# Reshaping an antibody against a Pedobacter DUF1653 protein

The starting design is an antibody Fv that sits across the strands, loops and a helix of a DUF1653 domain-containing protein from Pedobacter.

Target: MMGESFHFKLRGAIYEVIPEEENTYTIFKMGAEYLQILKNSNHKWMRIDYKTDLPVVEENDEVEDIGAVIDQHFLK

Starting design: VH: QVQLVQSGAEVKKPGSSVKVSCKASGGTISNYVNHWVRQAPGQGLEWMGEIVPAFGWIDYNQRFKGRVTITADESTSTAYMELSSLRSEDTAVYYCARTEIDEYDNRKVIWGQGTLVTVSS VL: DIVMTQTPLSLSVTPGQPASISCRSSQSPSEDIPFIVYHWYLQKPGQSPQLLIYELSNRASGVPDRFSGSGSGTDFTLKISRVEAEDVGVYYCMQEGIHLDTFGQGTKLEIK

Predicted complex (target, then binder):
Amino acid sequence: MMGESFHFKLRGAIYEVIPEEENTYTIFKMGAEYLQILKNSNHKWMRIDYKTDLPVVEENDEVEDIGAVIDQHFLK
Amino acid sequence: QVQLVQSGAEVKKPGSSVKVSCKASGGTISNYVNHWVRQAPGQGLEWMGEIVPAFGWIDYNQRFKGRVTITADESTSTAYMELSSLRSEDTAVYYCARTEIDEYDNRKVIWGQGTLVTVSS
Amino acid sequence: DIVMTQTPLSLSVTPGQPASISCRSSQSPSEDIPFIVYHWYLQKPGQSPQLLIYELSNRASGVPDRFSGSGSGTDFTLKISRVEAEDVGVYYCMQEGIHLDTFGQGTKLEIK
Repeated sequence: MMGESFHFKLRGAIYEVIPEEENTYTIFKMGAEYLQILKNSNHKWMRIDYKTDLPVVEENDEVEDIGAVIDQHFLK
Repeated sequence: QVQLVQSGAEVKKPGSSVKVSCKASGGTISNYVNHWVRQAPGQGLEWMGEIVPAFGWIDYNQRFKGRVTITADESTSTAYMELSSLRSEDTAVYYCARTEIDEYDNRKVIWGQGTLVTVSS
Repeated sequence: DIVMTQTPLSLSVTPGQPASISCRSSQSPSEDIPFIVYHWYLQKPGQSPQLLIYELSNRASGVPDRFSGSGSGTDFTLKISRVEAEDVGVYYCMQEGIHLDTFGQGTKLEIK
């Protein structure tokens, strides 16, 4: 059962989370499409490179923060 | 720069409601976090809640237990805060404020002038 | 519920001397901690509050460089290197969370 979209505030900016296929999410920031992220099989949140459509291996605190909000939101 | 202009002072009886307005003169309210903050006489600042009209985002401080309602009218660039079931301890100056974040993530906060609400029998 | 505790609650400072105000959050390490940011506001006598420092250490536009902020974990500090007469007012720390913002009780700064 895919969750419904939701909004949250982080550091003064409003994000909208739109669940896509299982464990993939489209992220809007202040009303504009911003990122696509996924939670991999090791439970790590990663952004998807829009040019390759593949997950990126990187340190990305914002992606981790958004992912933590998503995890917390759906545990309710 | 936009100014936040609030409605005038009010005197209310216990048990009634008050609705304070906050107009963004020279701009819109839709894509900003619009806050409500109050300050009782001689006391500190108390955050009441916020609205971001374009996204339907509304949050309330649960200390008010559903007595506060925050709304917005985007066509008039005006935010509203209504506090119901007024008590004498609700006597305070009520402020609106908004957070602006620019493209470099610099933060600015703009405050209204404040609205005194006095609750007395 | 989050409590922001400021110390001291009142300061009396000779012009030109430094001042330091501390703030501690009661926030549990289990929720909202990665997304919590801290700000400082100044309310001068008879005025609306104004943003002074945002996200621990960034000075808001127009704020003199004698103001600085720092901190880690749940403890953070506002410093004024040399207090001037125009710095009189009440200083509030503020914690910004995802769904809840919380002010400290305030620190009144006076000139002696």

Numbering is sequential along each chain. Binder residues are marked heavy or light, and the rest are the target's.

Heavy E50 and light D101 form salt bridges with K9. Heavy V33, V52, F55 and W57 cover the strands around H7 and I14, while light F35 reaches the helix. Every verdict comes from scoring a predicted interface, so neither structures nor outcomes are measured.

## Round 1: heavy N31L, light E96G

Problem: Heavy N31 grazes M30, while light E96 rests against K9 and hydrogen-bonds to the G12 backbone. What do leucine and glycine do here?

Solution: The pair is predicted to be neutral and is set aside. Light G96 makes no lasting contact, but new packing by heavy Y32 and V33 may compensate.

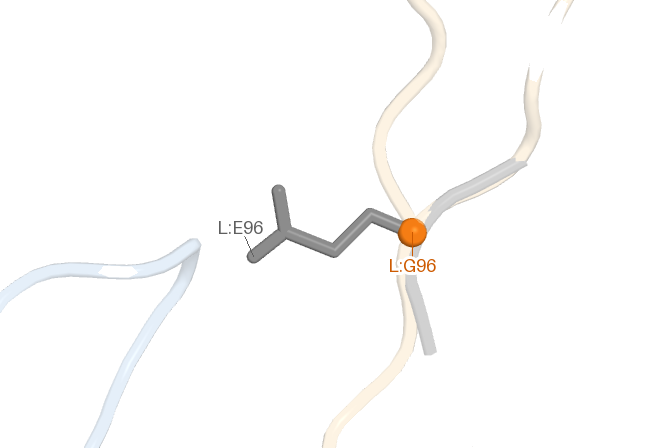
Light E96G, with the old binder overlaid on the new pose, shows old in gray and new in orange; target residues, blue elsewhere, are too distant to draw. Each close-up shows one of several predicted models, with close polar atoms joined by dashes; the description keeps to bonds found in a majority of the models.

## Round 2: light E55D, light E96Y

Problem: Light E55 skims R11, and light E96 holds K9 and G12. Do a shorter acid and an aromatic ring fit?

Solution: The variant scores below the running best. Without a reliable pose, the cause stays unclear.

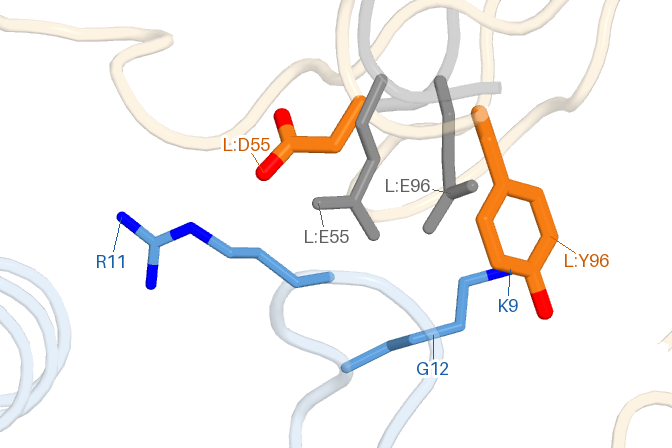
Light E96Y and E55D with target K9, R11 and G12.

## Round 3: light P34E, light F35Y

Problem: Light P34 brushes R11 and D65, and light F35 covers L10, D65, A68 and V69. What does added polarity bring?

Solution: The ranking holds about level, so neither substitution stays. Light Y35 retains L10 and V69, perhaps the packing that matters, while light E34 finds no steady partner.

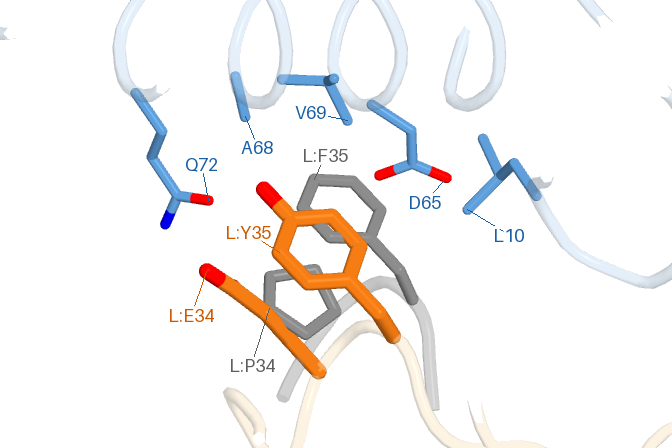
Light F35Y and P34E with target L10, D65, A68, V69 and Q72.

## Round 4: heavy E50S, light P34S

Problem: Heavy E50 pairs with K9, and light P34 brushes R11 and D65. What if both become serine?

Solution: The variant scores alongside the running best, which stands. A new hydrogen bond from light S34 to D65 may offset the lost salt bridge.

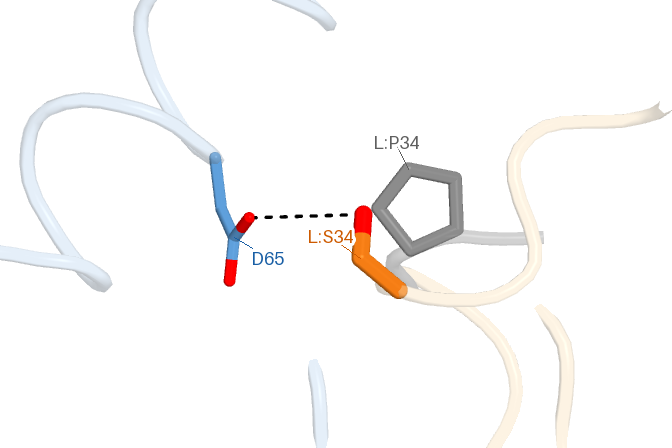
Light P34S beside target D65.

## Round 5: heavy I101L, light E31K

Problem: Heavy I101 lies against G12, and light E31 just reaches Q72. How do shifted branching and reversed charge fare?

Solution: The modelled interface improves greatly, giving a new running best. Heavy L101 covers G12 and A13, light I98 gains V69, and light K31 has no stable contact. Leucine may fit this turn better, though neither substitution is tested alone.

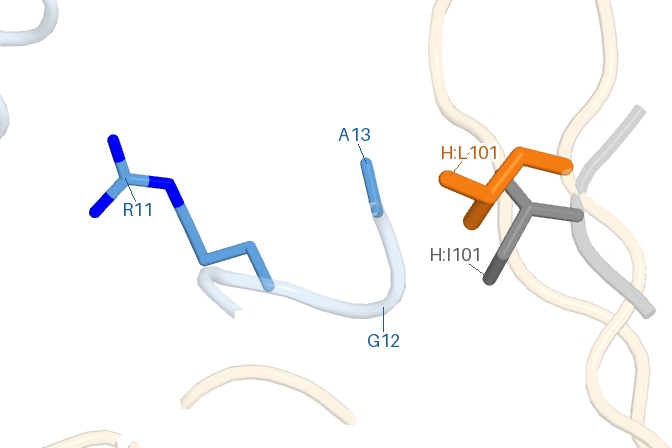
Heavy I101L with target R11, G12 and A13.

## Round 6: heavy D105N, light F35H

Problem: Heavy D105 now forms a salt bridge with K29, and light F35 covers L10, D65 and V69. Can an amide and a polar ring stand in?

Solution: The variant ranks far lower. Heavy N105 only grazes K29, and light H35 keeps just D65. Lost charge pairing and lost hydrophobic packing could both contribute.

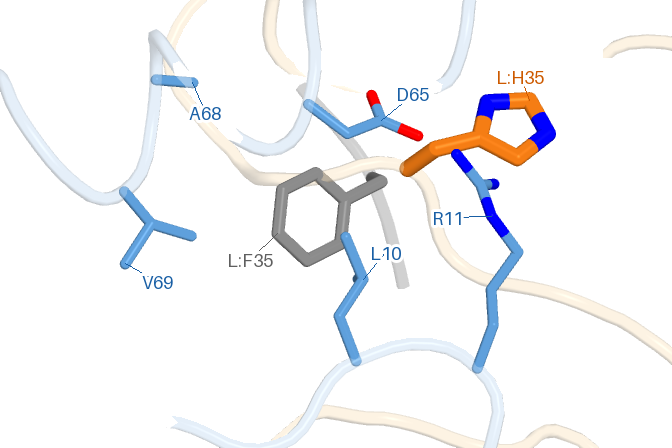
Light F35H with target L10, R11, D65, A68 and V69.

## Round 7: heavy D105N, light G97S

Problem: Heavy D105 pairs with K29, and light G97 skims K9. What happens when serine accompanies the amide?

Solution: The modelled interface deteriorates sharply. Light S97 still skims K9, but heavy N105 leaves K29 and packing thins elsewhere. The repeated drop implicates the K29 salt bridge without isolating it.

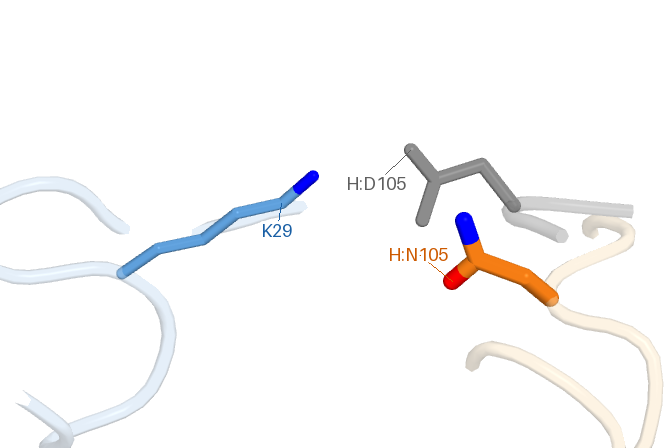
Heavy D105N with target K29.

## Round 8: light E55W, light G97Q

Problem: Light E55 leans on R11, and light G97 skims K9. Is there room for larger residues?

Solution: The pair is predicted to be strongly deleterious. Light W55 keeps R11 and light Q97 makes a backbone hydrogen bond to K9, but packing against V69 and Q72 disappears. The bulk may shift neighbouring loops.

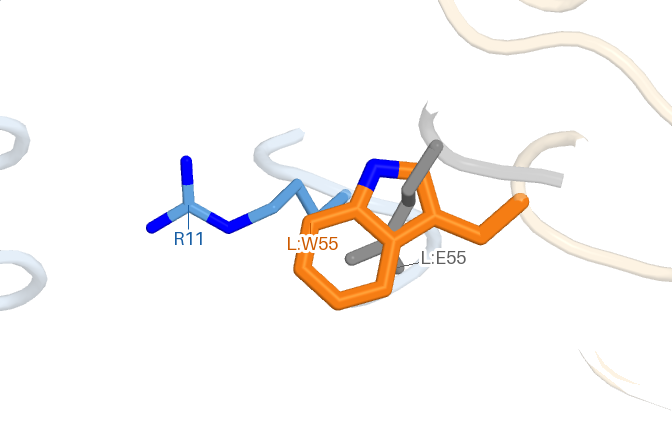
Light E55W beside target R11.

## Round 9: light E96D, light G97T

Problem: Light E96 presses against K9 and R11 and hydrogen-bonds to the R11 and G12 backbone, while light G97 skims K9. How do aspartate and threonine compare?

Solution: They score far below the running best, with no dependable pose. Aspartate might be too short to reach the backbone, but no contacts confirm this.

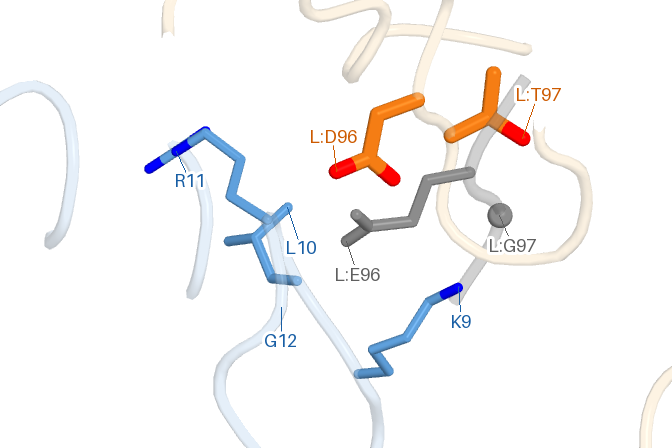
Light E96D and G97T with target K9 through G12.

## Round 10: light E96S, light H99K

Problem: Light E96 engages K9, R11 and G12, and light H99 brushes H7 and F8. What follows from a more positive loop?

Solution: The design ranks far lower, and its pose is uncertain. The charge shift may be unwelcome near K9 and R11, although round 1 tolerates losing this acid in another background.

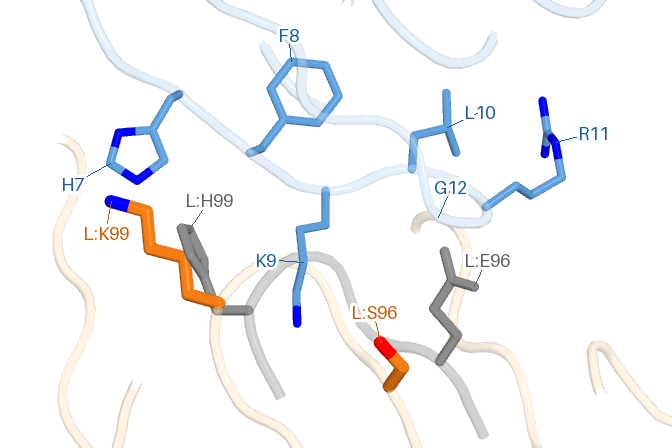
Light E96S and H99K with target H7 through G12.

## Round 11: heavy N31Y, light G97W

Problem: Heavy N31 grazes M30, as light G97 does K9. What do aromatics make of these faint contacts?

Solution: The modelled interface deteriorates. Heavy Y31 settles onto M30 and G31, but light E96 loses its K9 packing and R11 hydrogen bond. Light W97, still hardly touching K9, may disturb its neighbour.

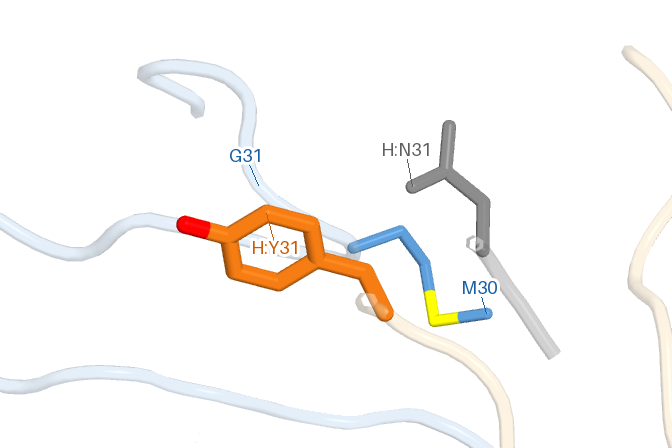
Heavy N31Y with target M30 and G31.

## Round 12: heavy F55Y, light I33F

Problem: Heavy F55 covers I14, M30 and G31, and light I33 meets Q72. Do an added hydroxyl and a new ring suit them?

Solution: The pair is predicted to be deleterious. Heavy Y55 hydrogen-bonds to the G31 backbone but gives up M30, and light F33 scarcely reaches Q72. Lost packing may outweigh the new bond.

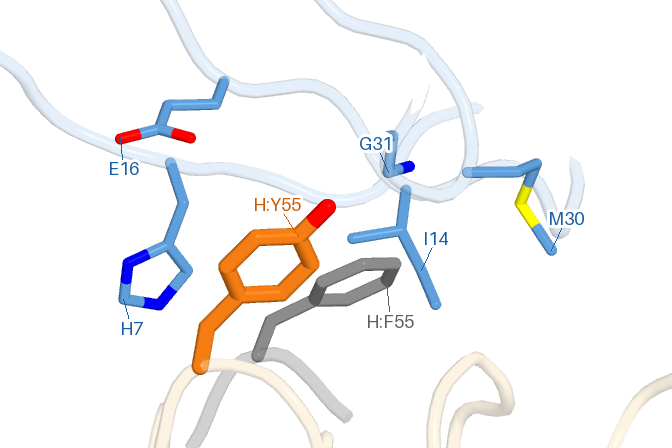
Heavy F55Y with target H7, I14, E16, M30 and G31.

## Round 13: heavy W57Y, heavy R107Y

Problem: Heavy W57 spans H7, F8 and I14, while heavy R107 brushes R11 and G12. Can tyrosine serve at both?

Solution: The result scores far below the running best. Heavy Y107 gains packing against R11, but heavy Y57 retains only I14, suggesting that the strands need tryptophan's broader face.

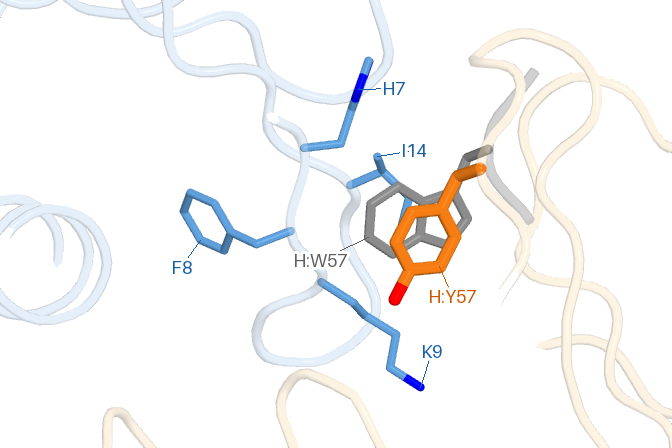
Heavy W57Y with target H7, F8, K9 and I14.

## Round 14: light F35V, light G97T

Problem: Light F35 covers L10, D65 and V69, and light G97 skims K9. What do compact, branched side chains do?

Solution: The variant ranks higher and becomes the running best. Light V35 keeps L10 and D65, and light T97 still skims K9. The benefit may be indirect, since heavy V33, W57 and R107 gain packing against G12, K9 and R11, respectively. Threonine's acceptance here points to light E96D as the likelier trouble in round 9.

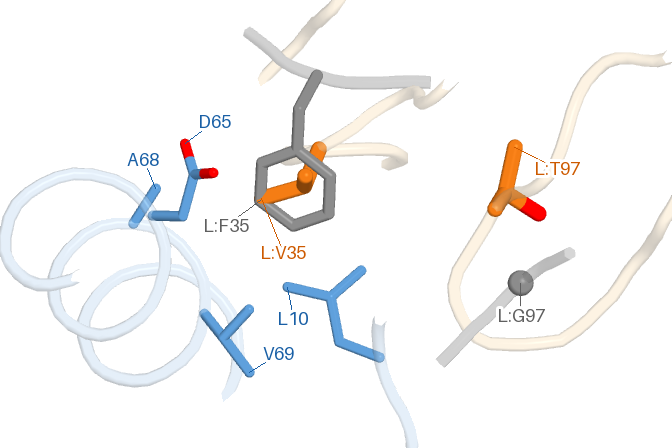
Light F35V and G97T with target L10, D65, A68 and V69.

## Round 15: light K31T, light E55Y

Problem: Light K31 grazes Q72, and light E55 lies against R11 in a salt bridge. Do these charges matter?

Solution: Removing both is predicted to be neutral, and the running best stays. Light T31 makes a backbone hydrogen bond to Q72. Light Y55 rests on R11 and bonds to its backbone, plausibly replacing the bridge.

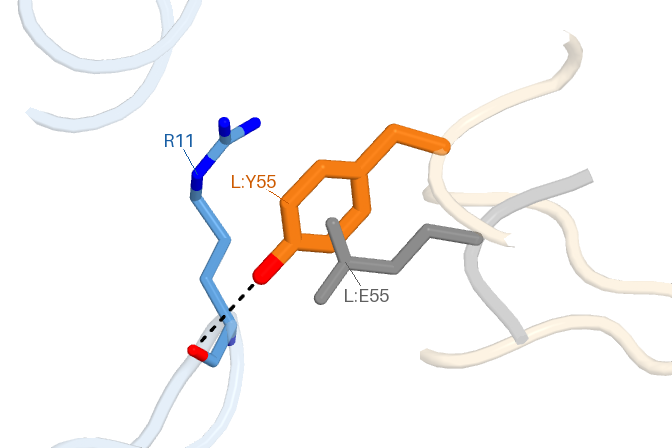
Light E55Y beside target R11.

## Round 16: heavy R107L, light V37I

Problem: Heavy R107 and light V37 both sit against R11. How does a more hydrophobic pair fare?

Solution: The ranking hardly moves, and neither substitution is kept. Light I37 holds R11 while heavy L107 only brushes it. Gains and losses elsewhere seem to cancel.

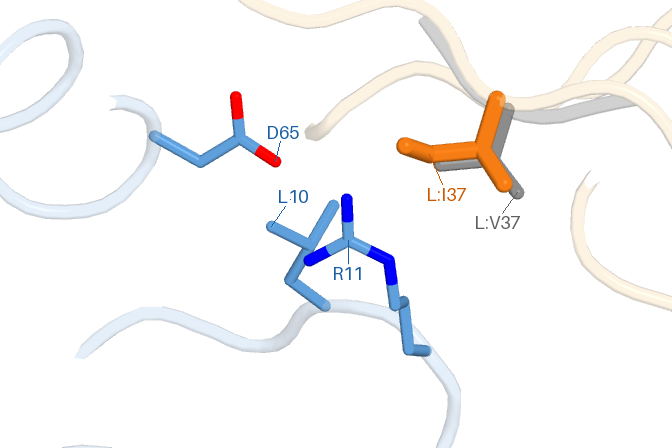
Light V37I with target L10, R11 and D65.

## The final design

The overall best comes from round 14 and carries heavy I101L with light E31K, F35V and G97T. It ranks far higher than the start, with moderate confidence in its predicted interface.

Final design: VH: QVQLVQSGAEVKKPGSSVKVSCKASGGTISNYVNHWVRQAPGQGLEWMGEIVPAFGWIDYNQRFKGRVTITADESTSTAYMELSSLRSEDTAVYYCARTELDEYDNRKVIWGQGTLVTVSS VL: DIVMTQTPLSLSVTPGQPASISCRSSQSPSKDIPVIVYHWYLQKPGQSPQLLIYELSNRASGVPDRFSGSGSGTDFTLKISRVEAEDVGVYYCMQETIHLDTFGQGTKLEIK

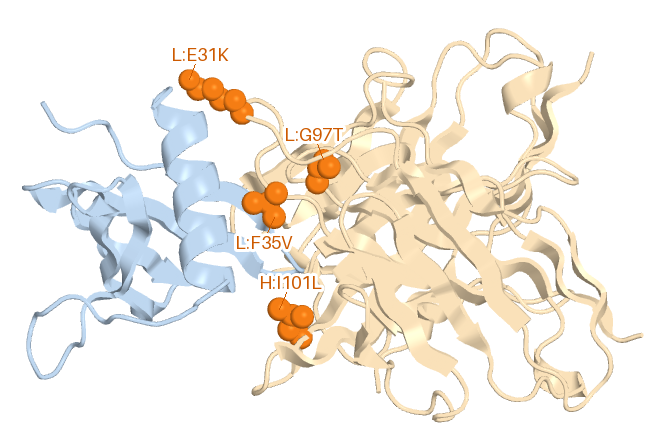
The final complex, with the target pale blue, the binder pale orange and side chains that differ from the start as orange spheres.

## What this target wants

Over the strands and adjoining loops, the predictions favor hydrophobic cover: tryptophan at heavy 57 across H7 to K9 and I14, phenylalanine at heavy 55 beside M30, and leucine at heavy 101 against G12 and A13. At light 35, valine suffices to meet L10.

They also favor acids facing the target's basic residues: heavy D105 at K29, heavy E50 and light E96 at K9, and light E55 at R11. Some look negotiable, since serine at heavy 50 and tyrosine at light 55 appear in neutral pairs.

The substitutions to avoid, all judged in pairs, are asparagine at heavy 105, tyrosine at heavy 57, histidine at light 35, bulky residues at light 97, and aspartate, serine or tyrosine at light 96. A new hydrogen bond does not guarantee a better prediction, especially when packing is lost along the way.